Designing a minibinder for human proteasome subunit beta type-10

The target is human proteasome subunit beta type-10: TTIAGLVFQDGVILGADTRATNDSVVADKSCEKIHFIAPKIYCCGAGVAADAEMTTRMVASKMELHALSTGREPRVATVTRILRQTLFRYQGHVGASLIVGGVDLTGPQLYGVHPHGSYSRLPFTALGSGQDAALAVLEDRFQPNMTLEAAQGLLVEAVTAGILGDLGSGGNVDACVITKTGAKLLRTLSSPTEPVKRSGRYHFVPGTTAVLTQTVKPLTLELVEETVQAMEVE

The starting binder is: SSDDDDEEKAKKKARLLKLLPRIIPLLFEFIEMPKKRKDSDKDKKKDKLMFEDMVELIIEIIEEIKKL

Structure prediction before any mutation:
């Protein structure tokens, strides 16, 4: 698994690969690893997919209950604290590393959370088996106050480095752009492992083991909420 | 006005009731999990804690609905 996030001028962008495995065999090529918590707060999970999915769905329901009870939108720090407390209570048996990203009244925020509850607030991060490759790209090219276009390109490149450099990572690049006005989930923002289809619109340089195509398919189904997991992401 | 308050309570009640269908299927998955995989002692402890947390959340939702 390669999950990553970074803060940019107008908000936060999260990214993830889409490979899920079962005992080292690829079980899903388009697994969803970016999870809804609240309208402007999302979470990426690395580790056991079923546990990450169940934990995030429970926390999302807690946050909606909290918002209805208080009349206030949830804060990213509050979501992060609840996730940390939950993971600590499960004593690391939920084998999930999480990136929490969102925008609240205090601005854009990004947190990395580890299975036993340690955490950091960061301008950018990556987690999962592909994190070293993704972090190398982020550390090399991150700048404060990047535009959305620059931040999206950097995120795609970072997650793509994990997909190409880590056997536990693969499939497509999904992203979620979160700003003060809302969030947009972009399923299959990039497809770095698909063979280039020769349609006459793309000139491909030698060394053609399919350096990716890029297809942007913004998927606006953000209210996910059910259900089926069963896959492990590492 | 009391009519406005009743409308707001009905809207809040409806949103709270929508949380239950989101959580109840997760409980069914925990009921089915022991039948579908080998459980270690760590997995059993985790599954029990997650189940208890979901039951507590349902109770909290019901208590909020009762305040309305």
């Amino acid at each position: 698994t390669t999950i990553a996030g970074l803060v940019f001028q107008d908000g936060v962008i999260l990214g993830a690969d889409t490979r899920a495995t079962n005992d080292s065999v690829v079980a899903d090529k388009s697994c969803e690893k970016i999870h809804f918590i609240a309208p402007k707060i999302y979470c990426c999970g690395a580790g056991v997919a079923a546990d990450a999915e169940m934990t995030t769905r429970m926390v999302a329901s807690k946050m909606e209950l909290h918002a209805l009870s208080t009349g206030r939108e949830p804060r990213v720090a509050t979501v992060t604290r609840i996730l940390r407390q939950t993971l600590f209570r499960y004593q690391g048996h939920v084998g999930a590393s999480l990136i929490v990203g969102g925008v609240d009244l205090t601005g854009p925020q990004l947190y990395g959370v580890h299975p036993h509850g340690s955490y950091s607030r960061l301008p950018f991060t990556a987690l999962g088996s592909g994190q070293d490759a993704a972090l190398a790209v982020l550390e090399d090219r991150f700048q404060p106050n990047m535009t959305l276009e620059a931040a999206q390109g950097l995120l795609v490149e970072a997650v793509t480095a994990g997909i190409l450099g880590d056997l536990g990572s693969g499939g497509n690049v999904d992203a979620c752009v979160i700003t003060k006005t809302g969030a947009k989930l972009l399923r299959t923002l990039s497809s770095p492992t698909e063979p280039v289809k020769r349609s006459g619109r793309y000139h491909f340089v030698p060394g053609t083991t399919a350096v990716l195509t890029q297809t942007v398919k913004p998927l606006t189904l953000e209210l996910v909420e059910e259900t089926v997991q069963a896959m492990e992401v590492e | 006005s009391s009519d406005d308050d009743d409308e707001e309570k009905a809207k809040k009640k409806a949103r709270l009731l929508k949380l239950l269908p989101r959580i109840i299927p997760l409980l069914f998955e925990f009921i089915e999990m022991p039948k579908k995989r080998k459980d270690s002692d760590k997995d059993k402890k985790k599954d029990k804690l997650m189940f208890e947390d979901m039951v507590e959340l349902i109770i909290e939702i019901i208590e909020e609905i009762k305040k309305l």

All structures and binding effects here are computed rather than measured, and they may be mistaken.

Is the predicted effect of the binder substitutions I23T, D47Y and E60N on affinity positive, negative, or null? Positive, and they are carried forward. On the first helix, I23 rested against target S61; threonine keeps that contact and adds a hydrogen bond, a plausible gain beside a serine. On the second helix, Y47 now grazes target D51, while N60, like the glutamate before it, only brushes target L65. No single substitution can claim the credit.

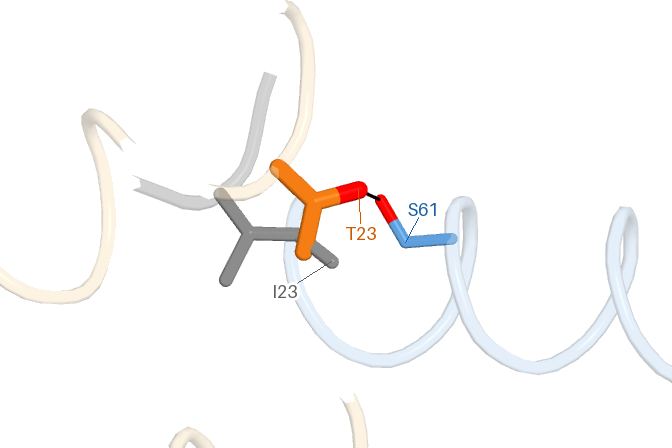
I23T beside target S61, with the old side chain gray, the new one orange and the target blue. The close-ups each come from a single predicted structure, whose polar contacts are dashed; the description keeps to bonds found in a majority of the models.

Would D6E, K18R and D43K be a step backward? No, the prediction is more like standing still, so they are dropped. Binder positions 6 and 18 make no lasting target contact before or after, and position 43 gives up only a faint touch on target H93.

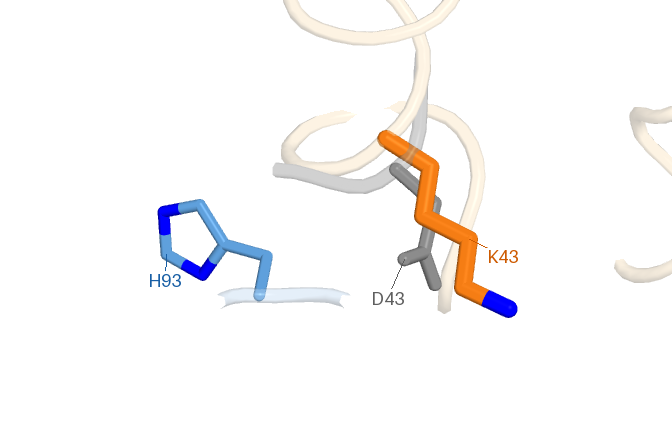
D43K with target H93.

Would a candidate with A14P, F30L and D39P bind less well than the best design so far? No, it is predicted to bind better, and it takes over. Leucine replaces an aromatic ring against target M54, which binder M33 now also reaches as binder E29 lets go. Neither proline, in the first helix or the loop, holds the target, so any contribution from them is presumably through the binder's shape.

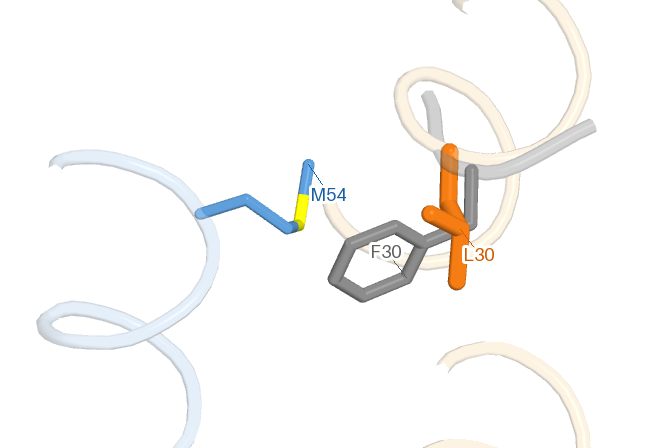
F30L with target M54.

Do K12L, F28M and K46M raise predicted affinity, lower it, or leave it alone? They lower it sharply and are discarded. Binder M46 still lies against target H93 and V94 but cannot keep lysine's salt bridge to target D51. Binder L12 loses the hydrogen bond to the backbone of target L68, and position 28 stays out of contact. Binder T23 also loses its bond to target S61, so the cost may come from polar losses adding up.

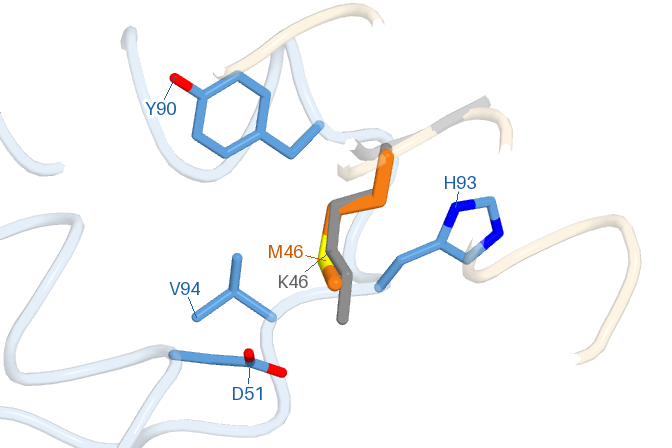
K46M with target D51, Y90, H93 and V94.

Would K12L, L30F and N60E set the binder back? Yes, predicted binding worsens, and they are left behind. Leucine again touches target L68 without bonding to its backbone. Phenylalanine still meets target M54, but binder M33 leaves target A50 and M54. Binder position 60 regains a negative charge while still skimming target L65. These effects cannot be separated here.

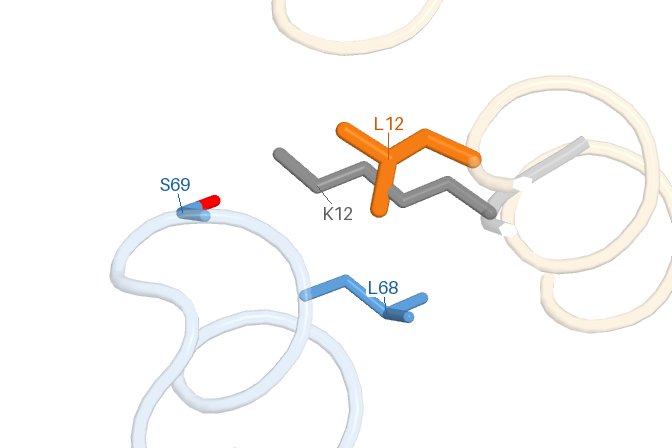
K12L with target L68 and S69.

Would the R15K, L30F and N60D candidate bind less well than the best design so far? Yes, less well in the prediction, so it is set aside. Binder K15 stays against target L68 but loses arginine's salt bridge to target E64, which binder R22 picks up. Like the previous candidate, this one combines F30 with an acid at position 60. That charge may be unwelcome, though its faint contact with target L65 does not show why.

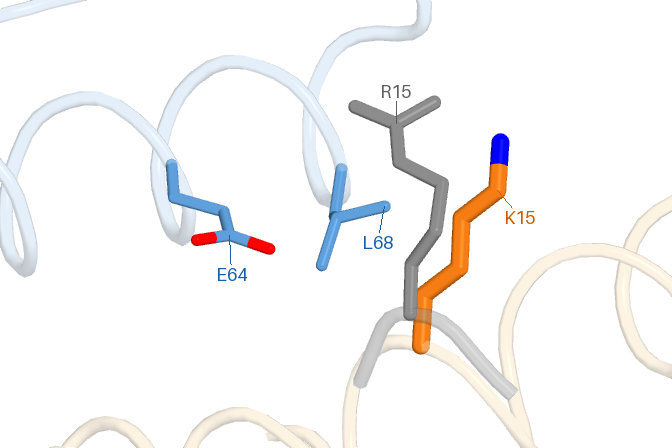
R15K with target E64 and L68.

Is the modelled effect of R15Y, K42N and M50V positive, negative, or null? Negative, and none is kept. Tyrosine retains contact with target L68 but cannot form a salt bridge with target E64. Binder N42 adds hydrogen bonds to target H93, and the shorter V50 still reaches target M54 and Y90. However, binder L30 and M33 both come away from target M54, a loss of nonpolar packing that may outweigh the new bonds.

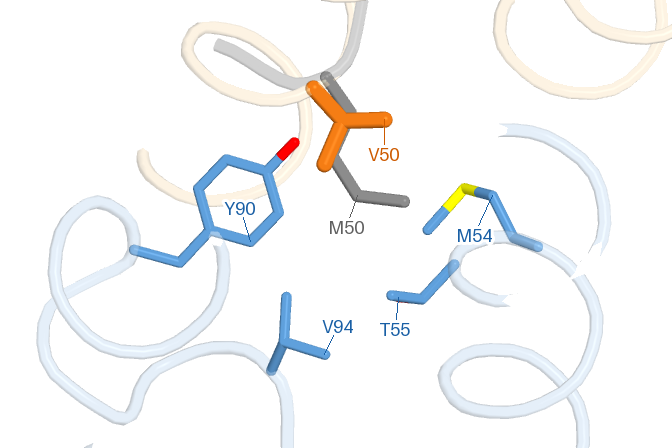
M50V with target M54, T55, Y90 and V94.

Would L19N and L26T be a step backward? Yes, predicted binding is far worse, and both are rejected. Binder L19 lay across target S61, E64 and L65; asparagine hydrogen-bonds to that serine but abandons the others. Binder position 26 shifts from target R57 to target M54, and binder T23 loses its bond to target S61. Small polar side chains seem poor replacements for leucines covering this target helix.

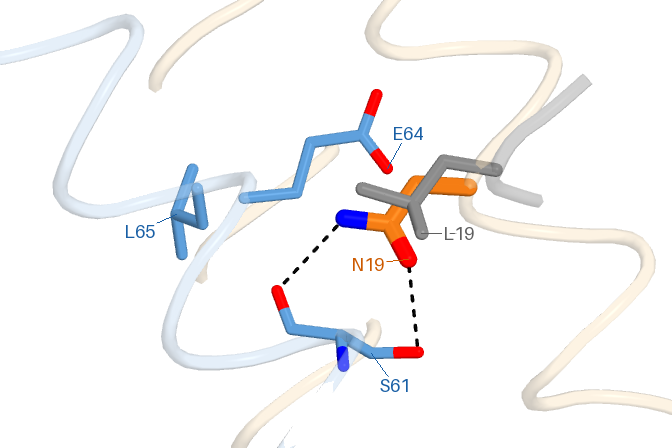
L19N with target S61, E64 and L65.

Would a candidate carrying D43K, K46M and E56Q bind less well? No, it is expected to bind slightly better, and it becomes the best design so far. Binder M46 nestles against target Y90 as well as H93 and V94. Binder K43 takes over the salt bridge to target D51 and bonds to the backbone of target H93, while Q56 remains off the interface. D43K and K46M each appeared earlier in candidates that brought no gain, so they may complement each other, one supplying charge and the other packing.

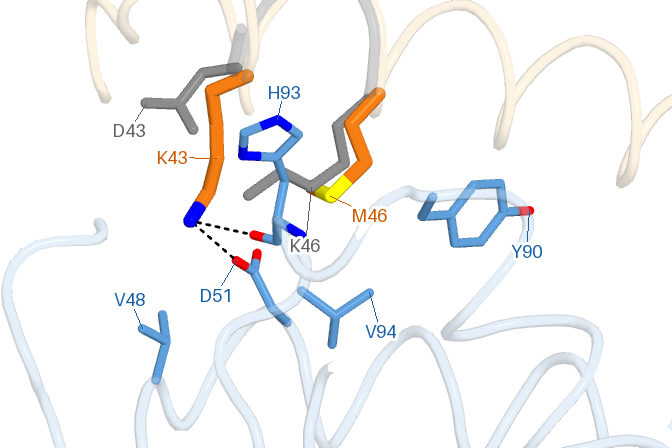
K46M and D43K with target V48, D51, Y90, H93 and V94.

Do K12L, R15K and F51Y move computed affinity up, down, or nowhere? Essentially nowhere, so they are not adopted. Binder positions 12 and 15 lose their polar bonds but still lean on target L68, and position 51 has no stable partner. Binder R22 pairs with target E64, and the binder's own E64 bonds to target S69, perhaps compensating.

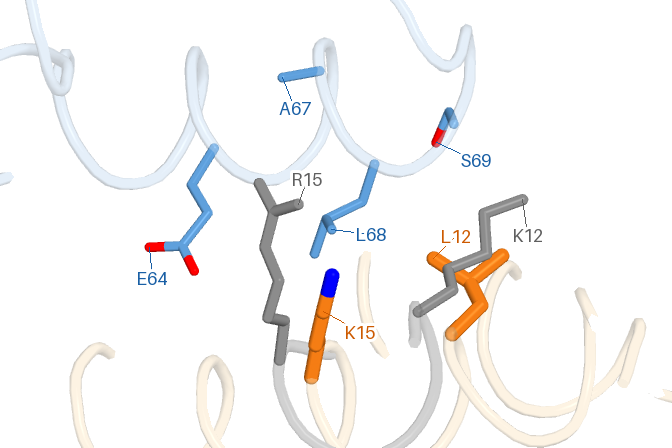
R15K and K12L with target E64, A67, L68 and S69.

Would R15K, L30F and P34V lose ground? No, predicted binding holds about level, and the design stays as it was. The salt bridge to target E64 again passes from binder position 15 to R22. Phenylalanine meets target M54 as leucine did, and binder position 34 stays clear of the target. Thus R15K and L30F need not be costly together.

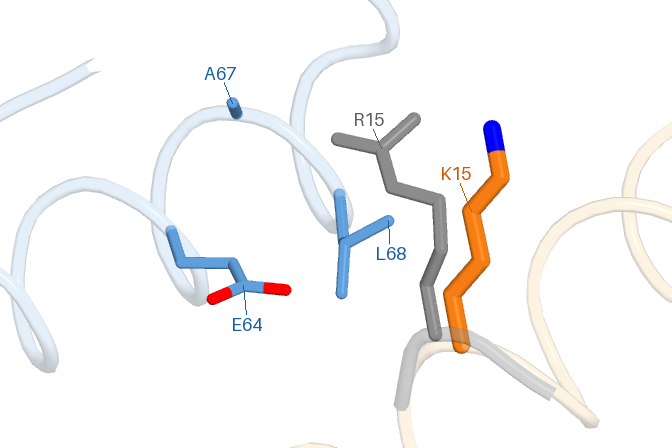
R15K with target E64, A67 and L68.

Would the R15K, T23S and E63Q candidate hold the target less well? Yes, predicted binding weakens, and it is dropped. Serine keeps the hydrogen bond to target S61 but, lacking threonine's methyl group, loses the packing there. Binder K15 forgoes the bridge to target E64, and Q63 makes no lasting contact. The previous candidate tolerated similar losses, so the contacts leave this result unexplained.

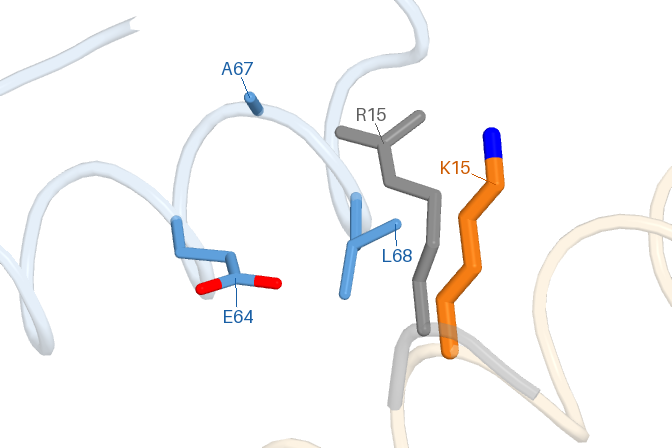
R15K beside target E64, A67 and L68.

Is the predicted effect of L30F and Y47D positive, negative, or null? About null, so neither is taken up. Contact with target M54 survives at binder position 30. Binder Y47 had come to rest on and hydrogen-bond with target D51; aspartate does neither, and binder K43 loses its bridge there too. Those links to the target's acid appear dispensable in this setting.

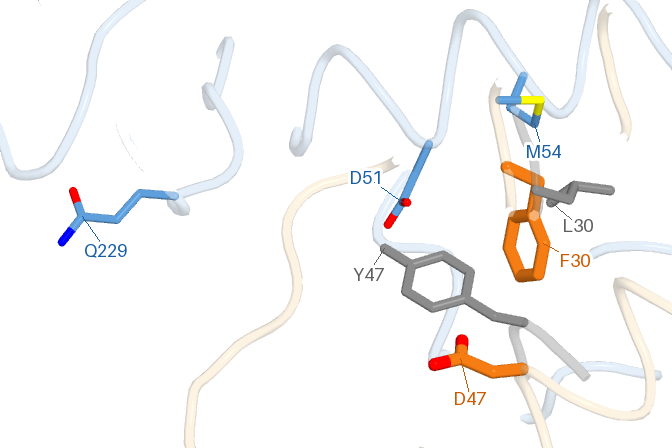
L30F and Y47D with target D51, M54 and Q229.

Would R15K and L30W be a setback? Yes, modelled binding worsens, and both are discarded. Tryptophan still touches target M54, but binder K15 lacks the bridge to target E64, binder K12 loses its bond to target L68, and binder L49 leaves target R89. Since R15K has been tolerated elsewhere, the bulky tryptophan is a reasonable suspect, though it is not tested alone.

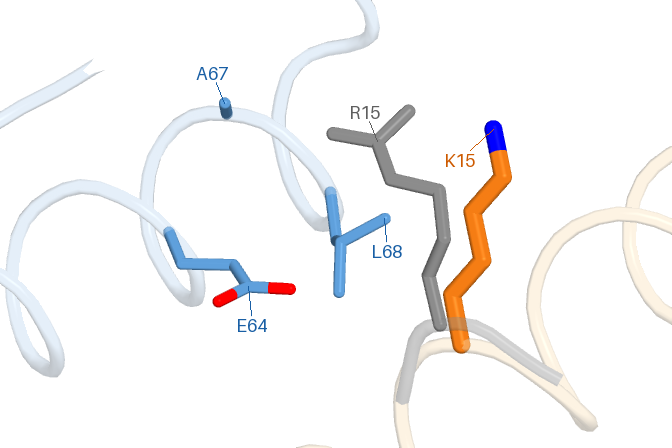
R15K alongside target E64, A67 and L68.

Would a candidate with K18R and P21A bind less well than the best design so far? No, it is predicted to bind better, and both are kept. Neither position has a steady target contact before or after. Binder R22 replaces R15 as the partner of target E64, and binder E64 settles against target S69 with a hydrogen bond. Similar shifts brought no gain earlier, so the benefit may be indirect: proline disrupts helical hydrogen bonding, and alanine could steady the first helix.

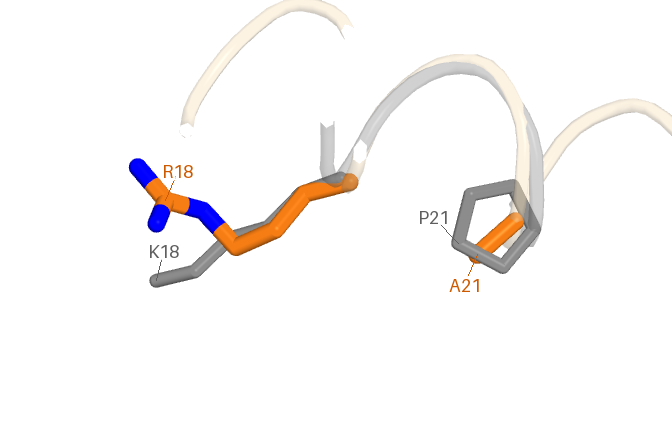
K18R and P21A, with no target residue near enough to be drawn.

That candidate is the overall best, with a confidently modelled interface and far better predicted binding than the start: SSDDDDEEKAKKKPRLLRLLARTIPLLFELIEMPKKRKPSDKKKKMYKLMFEDMVQLIINIIEEIKKL

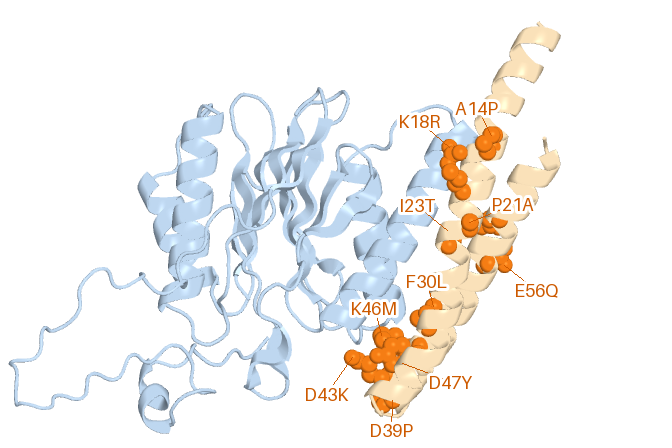
The final complex, with the target pale blue, the binder pale orange and side chains that differ from the start as orange spheres.

What, then, does this target want? The predictions favor nonpolar side chains along its helical surface: binder L16 on target L68, binder L19 and I61 on target L65, and binder L26, L30 and M33 around target M54. Binder M46, L49 and M50 cover target Y90. Polar partners complete the fit, with binder T23 bonding to target S61, a binder arginine pairing with target E64, binder D53 with target R89, and binder K43 with target D51 when position 46 is methionine.

The predictions argue against making binder positions 19 and 26 small and polar together, and both of the steepest declines include loss of the bond from binder T23 to target S61. More tentatively, since the substitutions came in groups, they favor keeping binder R15 and avoiding an acid at position 60, tryptophan at 30 and proline at 21.